Antibody Fv variants against a Paenibacillaceae excinuclease

The starting design was an antibody Fv: VH: EVQLVQSGAEVKKPGESLKISCKGSGYKFTLYFIGWVRQMPGKGLEWMGIINPEQSDARYSPSFQGQVTISADKSITTAYLQWSSLKASDTAMYYCARDEALAIFFALDLWGQGTLVTVSS VL: DIVMTQTPLSSPVTLGQPASISCRSSQSLSEFFGGSAVSWLQQRPGQPPRLLIYESSNRASGVPDRFSGSGAGTDFTLKISRVEAEDVGVYYCMQTDSGPPTFGGGTKVEIK

Its target was an excinuclease from Paenibacillaceae, possibly a single domain: MNTRYRITRNADGNHPDQVMSVDEYKSYFGTQPDFEYTKEYSFRSAETTMTIQGDFFLWHVGEATIPFRYYEGDLYVAVSHEIIFQKMIEIAEHFDAQYIEG

Predicted starting complex, target first:
Amino acid sequence: MNTRYRITRNADGNHPDQVMSVDEYKSYFGTQPDFEYTKEYSFRSAETTMTIQGDFFLWHVGEATIPFRYYEGDLYVAVSHEIIFQKMIEIAEHFDAQYIEG
Amino acid sequence: EVQLVQSGAEVKKPGESLKISCKGSGYKFTLYFIGWVRQMPGKGLEWMGIINPEQSDARYSPSFQGQVTISADKSITTAYLQWSSLKASDTAMYYCARDEALAIFFALDLWGQGTLVTVSS
Amino acid sequence: DIVMTQTPLSSPVTLGQPASISCRSSQSLSEFFGGSAVSWLQQRPGQPPRLLIYESSNRASGVPDRFSGSGAGTDFTLKISRVEAEDVGVYYCMQTDSGPPTFGGGTKVEIK
């Protein structure tokens, strides 16, 4: 299953004071040698390459690049493999956050 | 409920313009791409193109480049497919589908119900 | 453009028996985490397409385990281990590895 998850401290929408800023994520991922922050991400299609603008934390694992996207306090990732799922859990545990579908 | 809801069936004459819609709901619309797929009567599926609604950045299959316009209005979570001058050969079912923008590969994981366009005199 | 060639065009099957659908790409497709950018879609009569399999072998949410996908390189297969009446429809492979996404021509599964 290619399931999008979000890492969040505001799962029920009632904790706006616990929402994380992009700078908090940048501080953490800045200490992680296998992550790269970028304002854009391109996915591959030979004739339809599209570049997405946003806040991306790119996880480099082997020859793969897995984008984690910050959007309005949450960190989004598409999980298609167990190794990605485990990394997502690791990040969520670091931030004492939940991970939920969607 | 996570869904894509398309505008209703259209009966048109050659030379008329048309704009059909695909409204996404129940998810963060601008975090996903919207693709358009044509199915001519009794035929298979054809990928037409795709849009990033956040930036209104559209890309087209070479077969459809210059034949249609794909657009989006993110403020109402809606993507559009439009023709400036319809031909009888545009008679088909048109589907919108959501693409996971963060996946390593495209996956059209959510489909609209389809919009039947009939072009005849 | 990558051409996806599906066989057979039609697959009449006795209820409860297996079905196998083949899709060949005109060029080798890349592998990533042991998967390829091949999806399988099901279109039941009168309905929109539905994602069954993505990344060559991963079942989409809500898809029964009688559906399985496999393959690498140029050869990809969708299998239905025991065909049920609700499985009637047309099945399409789709590649998203390079160039514009392209579909196979479809395989009609029907009960004989």

All structures and binding effects described here were predicted by computer, and none was measured at the bench. Numbering runs sequentially along each chain.

Heavy-chain Phe33 and Phe106 met a hydrophobic strand surface formed by target Phe43, Met50 and Ile52. Heavy-chain Leu31 and Leu102 lay against target Arg69 and Tyr76, while heavy-chain Tyr32 and Glu100 engaged target Arg4. Light-chain CDR-L1 covered the region around target Ala64 and Ile83. This design was the first reference, meaning the best so far, on which each step was built and against which it was judged.

1. Heavy-chain p.Phe33Ser and light-chain p.Phe33Asn replaced rings touching, respectively, target Phe43, Met50 and Ile52, and target Ala64, Ile66, His81 and Ile83. With both applied, binding was expected to weaken greatly. The variant could not be placed reliably on the target. Making both hydrophobic contacts polar probably cost too much, though neither mutation was tested alone.

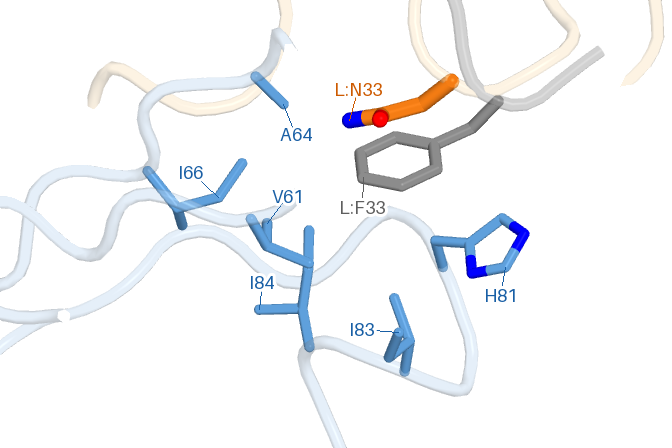
Light-chain p.Phe33Asn is overlaid on the reference pose (old side chain gray, new orange), with target Ala64, Ile66, His81 and Ile83 in blue. Throughout, dashed lines are the polar contacts of just the one model drawn; the description keeps to bonds found in a majority of the models.

2. Heavy-chain p.Thr30Phe enlarged a residue that grazed target Arg69 and Tyr71. The predicted interaction was essentially undisturbed. The ring met target Tyr71 and Tyr76, and its backbone hydrogen-bonded to Arg69, but neighboring heavy-chain Leu31 lost contacts, suggesting an even trade.

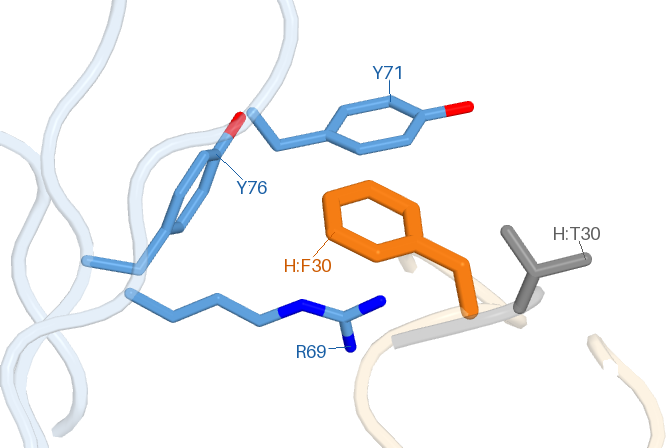
Heavy-chain p.Thr30Phe is shown with target Arg69, Tyr71 and Tyr76.

3. Heavy-chain p.Leu102Ile altered a CDR-H3 residue nestled among target Arg4, Pro67, Arg69, Tyr76 and Val77. The prediction flagged an affinity loss. Isoleucine no longer reached target Arg4 or Pro67, so branching nearer the backbone probably fitted this site less well despite similar hydrophobicity.

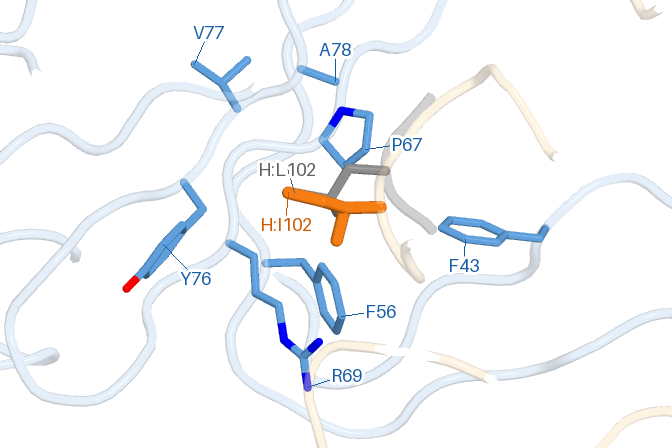
Heavy-chain p.Leu102Ile is shown with target Pro67, Arg69, Tyr76 and Val77.

4. Light-chain p.Phe33Leu replaced the ring resting on target Ala64, Ile66, His81 and Ile83. Predicted affinity improved, and the variant became the reference. Leucine lay against target His81 and the helical Ile83 and Ile84, with a backbone hydrogen bond to His81. A smaller nonpolar side chain may have let the loop settle closer.

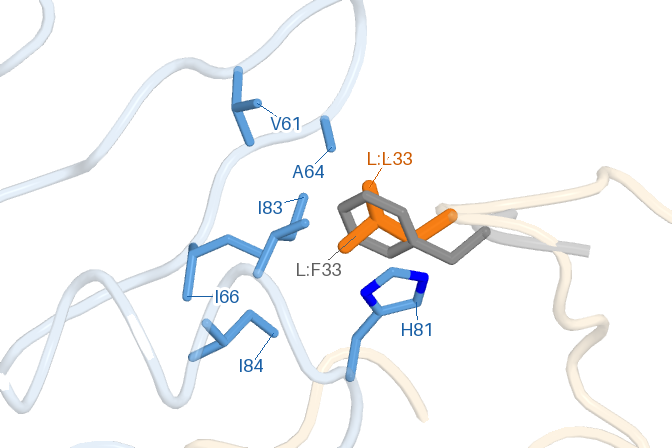
Light-chain p.Phe33Leu is shown with target His81, Ile83 and Ile84.

5. Heavy-chain p.Ala101Pro came with light-chain p.Gly35Lys. The alanine had skimmed target Arg4, Phe43 and Ile52, while the glycine had no stable contact. The computed verdict was improved binding, and both were carried forward. Proline rested on target Ile52, lysine brushed target Ser80 and His81, and heavy-chain Ile104 reached target Ile84. Proline may have stiffened CDR-H3 usefully, but its share was not isolated.

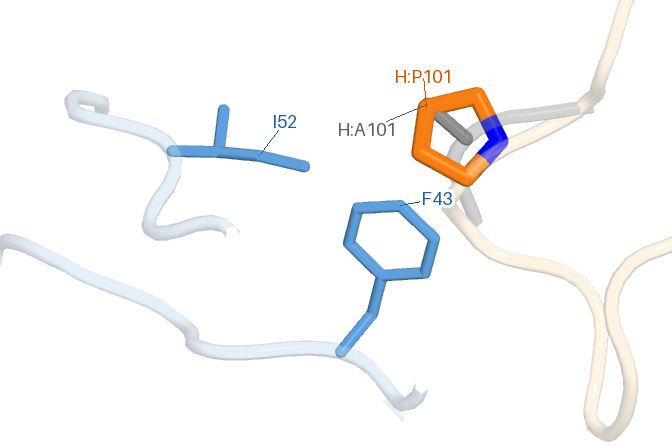
Heavy-chain p.Ala101Pro is shown with target Phe43 and Ile52.

6. Heavy-chain p.Ile104Thr changed a residue lying against target Ile66 and Ile84. Once it was applied, binding was expected to weaken. Threonine only grazed target Ser80, probably being too short and polar to cover those isoleucines.

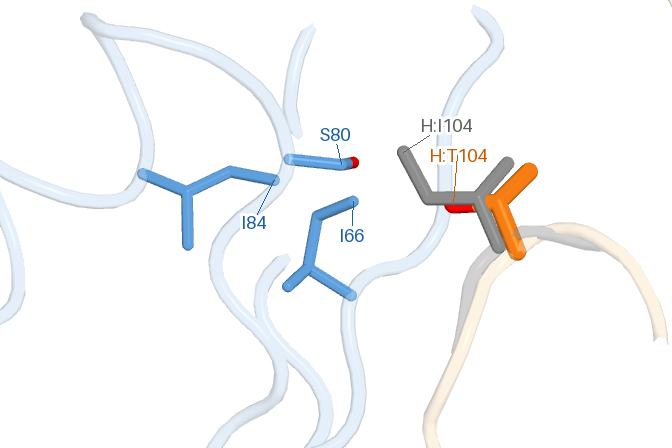
Heavy-chain p.Ile104Thr is shown with target Ile66, Ser80 and Ile84.

7. Heavy-chain p.Leu110Ile changed a residue without lasting target contact, and light-chain p.Gly99Val one that brushed target Ser45 and Glu47. The pair left the modelled interaction about as it was. Neither position engaged further, consistent with peripheral roles.

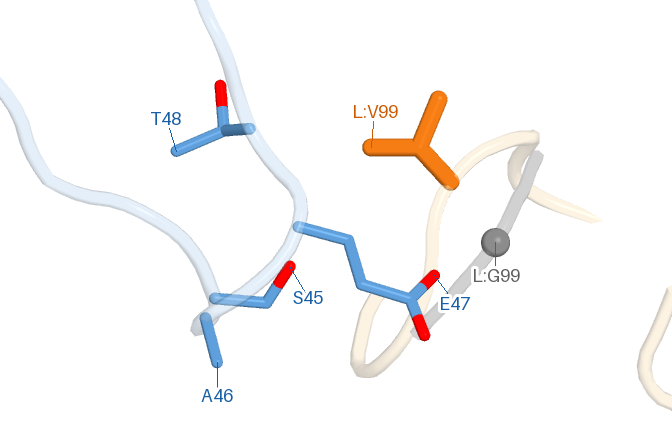
Light-chain p.Gly99Val is shown with target Ser45 and Glu47.

8. Heavy-chain p.Ile50Phe and p.Arg59Leu replaced CDR-H2 residues that both touched target Met50. The prediction indicated little change in affinity. Phenylalanine added target Phe43 and leucine added target Thr48, but heavy-chain Ile104 left target Ile84, perhaps offsetting the extra packing.

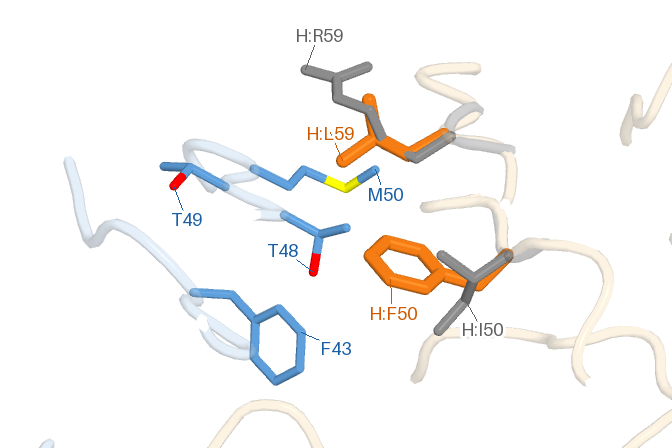
Heavy-chain p.Ile50Phe and p.Arg59Leu are shown with target Phe43, Thr48 and Met50.

9. Heavy-chain p.Arg98Ser accompanied light-chain p.Ser61Lys. The arginine had no consistent target contact, and the light-chain serine had skimmed target Asn2. Predicted affinity stayed about the same. The new serine grazed target Met1, and lysine formed a salt bridge with target Glu101. Such bridges often barely repay the cost of shedding water, which may have applied here.

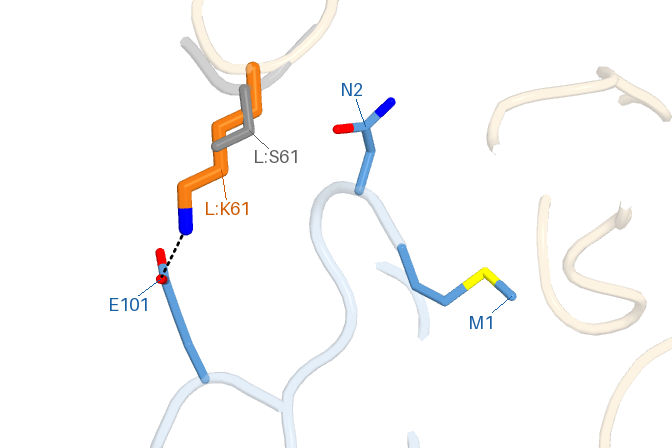
Light-chain p.Ser61Lys is shown with target Met1, Asn2 and Glu101.

10. Light-chain p.Phe32Tyr altered a ring on target Ala64 and Ile66, and light-chain p.Tyr54His a framework residue loosely touching target Thr3, Val79 and Ser80. The computed verdict was steady binding. Tyrosine kept target Ala64 and hydrogen-bonded to the backbone of Thr65, while histidine met target Asn2. These polar gains may have balanced lost packing at target Ile66 and Ile84.

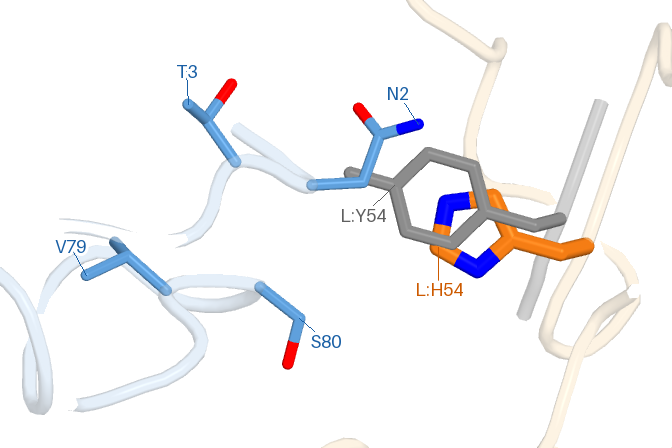
Light-chain p.Tyr54His is shown with target Asn2, Thr3, Val79 and Ser80.

11. Heavy-chain p.Pro101Arg replaced the proline on target Ile52, and heavy-chain p.Asp109Tyr a residue brushing target Met1 and Asn2. With both in place, binding was predicted to weaken. Arginine touched target Phe43 and Ile52, and tyrosine target Thr3. However, heavy-chain Phe33 lost target Phe43, and heavy-chain Gln55 lost its hydrogen bonds to the target backbone. A long, charged side chain may have crowded the hydrophobic patch, although tyrosine could have contributed.

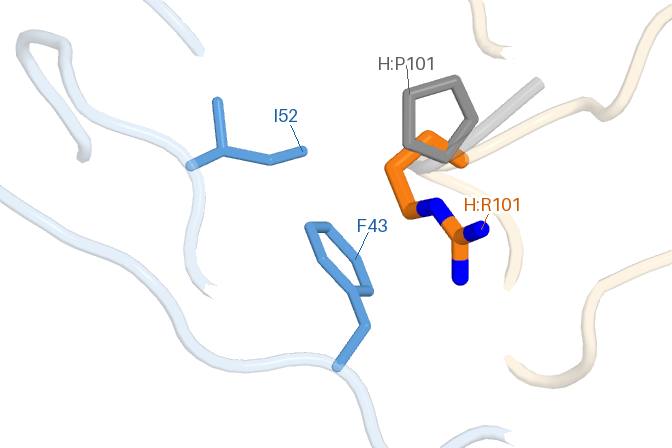
Heavy-chain p.Pro101Arg is shown with target Phe43 and Ile52.

12. Heavy-chain p.Phe33Leu replaced the ring on target Phe43, Met50 and Ile52, and light-chain p.Phe32Ile the ring on target Ala64 and Ile66. Together they reinforced the predicted interaction, giving a new reference. Leucine kept target Phe43 and Met50, isoleucine kept target Ala64, and heavy-chain Leu102 gained target Phe56. Slimmer side chains perhaps eased seating, but neither mutation could be credited separately.

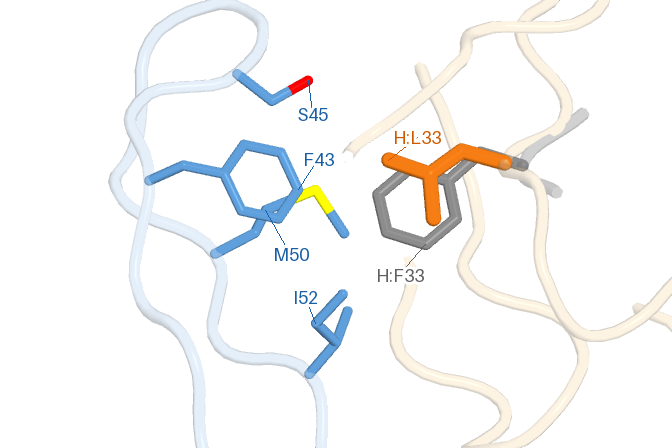
Heavy-chain p.Phe33Leu is shown with target Phe43, Met50 and Ile52.

13. Heavy-chain p.Thr30Ile and p.Leu102Pro were combined. Threonine had grazed target Tyr71, while leucine had touched target Arg4, Phe56, Pro67, Arg69 and Tyr76. The prediction flagged reduced affinity. Isoleucine leaned on target Tyr71, but proline met only target Phe43, so vacating the leucine's site was the likelier cause.

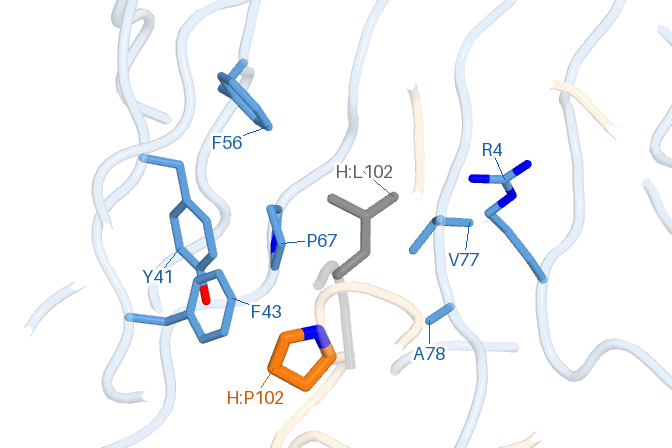
Heavy-chain p.Leu102Pro is shown with target Arg4, Phe43, Phe56 and Pro67.

14. Heavy-chain p.Leu102Gly removed that same leucine, and heavy-chain p.Arg59Thr shortened a residue that had hydrogen-bonded to target Thr48 and touched Met50. Predicted affinity fell sharply. Glycine merely skimmed target Pro67 and Ala78, and threonine barely reached the arginine's partners. Lost packing at both sites probably contributed.

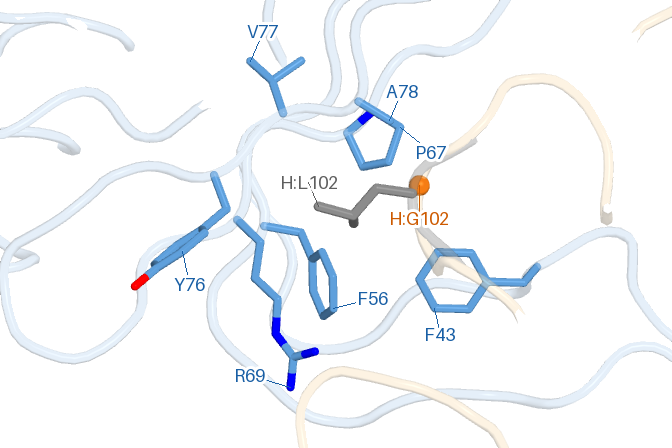
Heavy-chain p.Leu102Gly is shown with target Phe56, Pro67, Tyr76 and Ala78.

15. Heavy-chain p.Leu33Phe restored a ring where leucine touched target Phe43 and Met50, while light-chain p.Lys35Leu changed a residue grazing target His81. The computed verdict was roughly unchanged binding. Phenylalanine covered target Met50 and Ile52, and the new leucine brushed target Ser80. Heavy-chain position 33 seemed to accept either hydrophobic residue, unless the mutations offset each other.

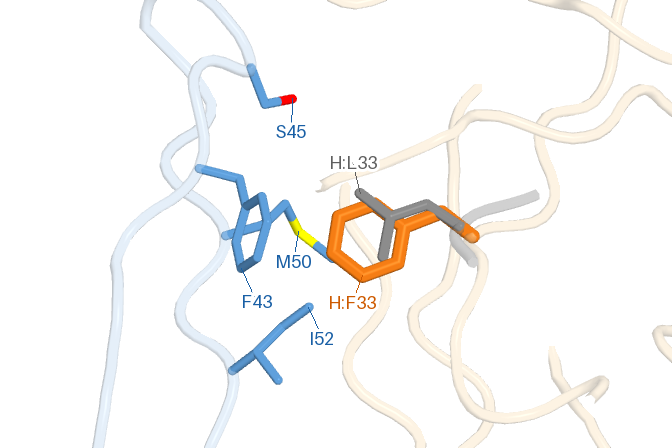
Heavy-chain p.Leu33Phe is shown with target Phe43, Met50 and Ile52.

16. Heavy-chain p.Asp99Ile and light-chain p.Ala37Gly changed residues with no persistent target contact. With both applied, binding was expected to strengthen, and the variant became the reference. Isoleucine and heavy-chain Phe106 both engaged target Phe43, while glycine still had no stable contact. Exchanging a charge for a hydrocarbon beside that ring plausibly helped, though an indirect effect of glycine remained possible.

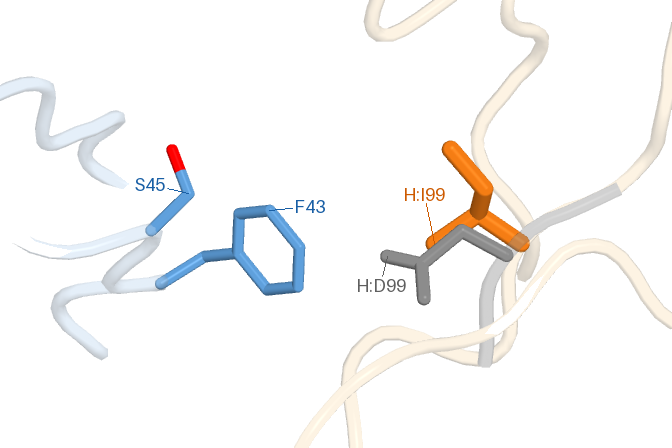
Heavy-chain p.Asp99Ile is shown with target Phe43 and Ser45.

17. Heavy-chain p.Gln55Glu altered a residue that rested on target Gln53 and hydrogen-bonded to the backbones of target Thr51 and Gln53. The modelled interaction was largely undisturbed. Glutamate lost only the bond to target Thr51, suggesting that this bond mattered little.

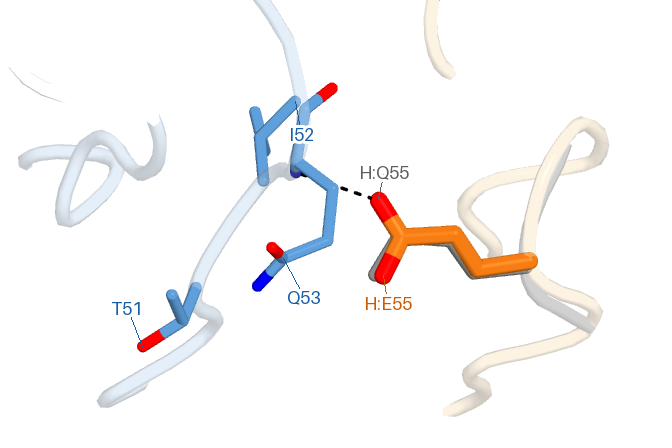
Heavy-chain p.Gln55Glu is shown with target Thr51, Ile52 and Gln53.

The best design overall came from step 16 and was predicted to bind far better than the start. It carried heavy-chain p.Phe33Leu, p.Asp99Ile and p.Ala101Pro, with light-chain p.Phe32Ile, p.Phe33Leu, p.Gly35Lys and p.Ala37Gly.

Its sequence was: VH: EVQLVQSGAEVKKPGESLKISCKGSGYKFTLYLIGWVRQMPGKGLEWMGIINPEQSDARYSPSFQGQVTISADKSITTAYLQWSSLKASDTAMYYCARIEPLAIFFALDLWGQGTLVTVSS VL: DIVMTQTPLSSPVTLGQPASISCRSSQSLSEILGKSGVSWLQQRPGQPPRLLIYESSNRASGVPDRFSGSGAGTDFTLKISRVEAEDVGVYYCMQTDSGPPTFGGGTKVEIK

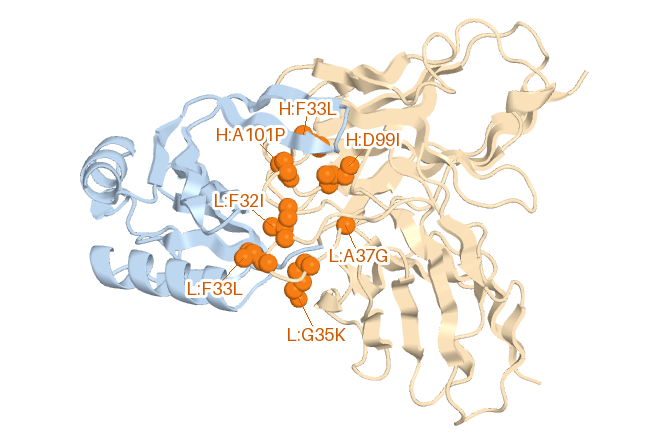
The final complex is shown with the target pale blue, the binder pale orange and side chains differing from the start as orange spheres.

The predictions favored well-fitted hydrophobic side chains. The clearest evidence, from single mutations, supported heavy-chain Leu102 against target Pro67 and Tyr76, heavy-chain Ile104 against target Ile66, and light-chain Leu33 beside target His81 and Ile83. Paired mutations suggested, less firmly, surrounding target Phe43 with nonpolar residues such as heavy-chain Leu33, Ile99 and Pro101. Heavy-chain Tyr32 and Glu100 kept their hydrogen bond and salt bridge to target Arg4, but were never varied.

The predictions disfavored reshaping or removing heavy-chain Leu102 and putting polar or charged residues on the hydrophobic patches. Extra peripheral hydrogen bonds and salt bridges brought no clear predicted gain, so the favored approach was to fit the nonpolar surfaces first.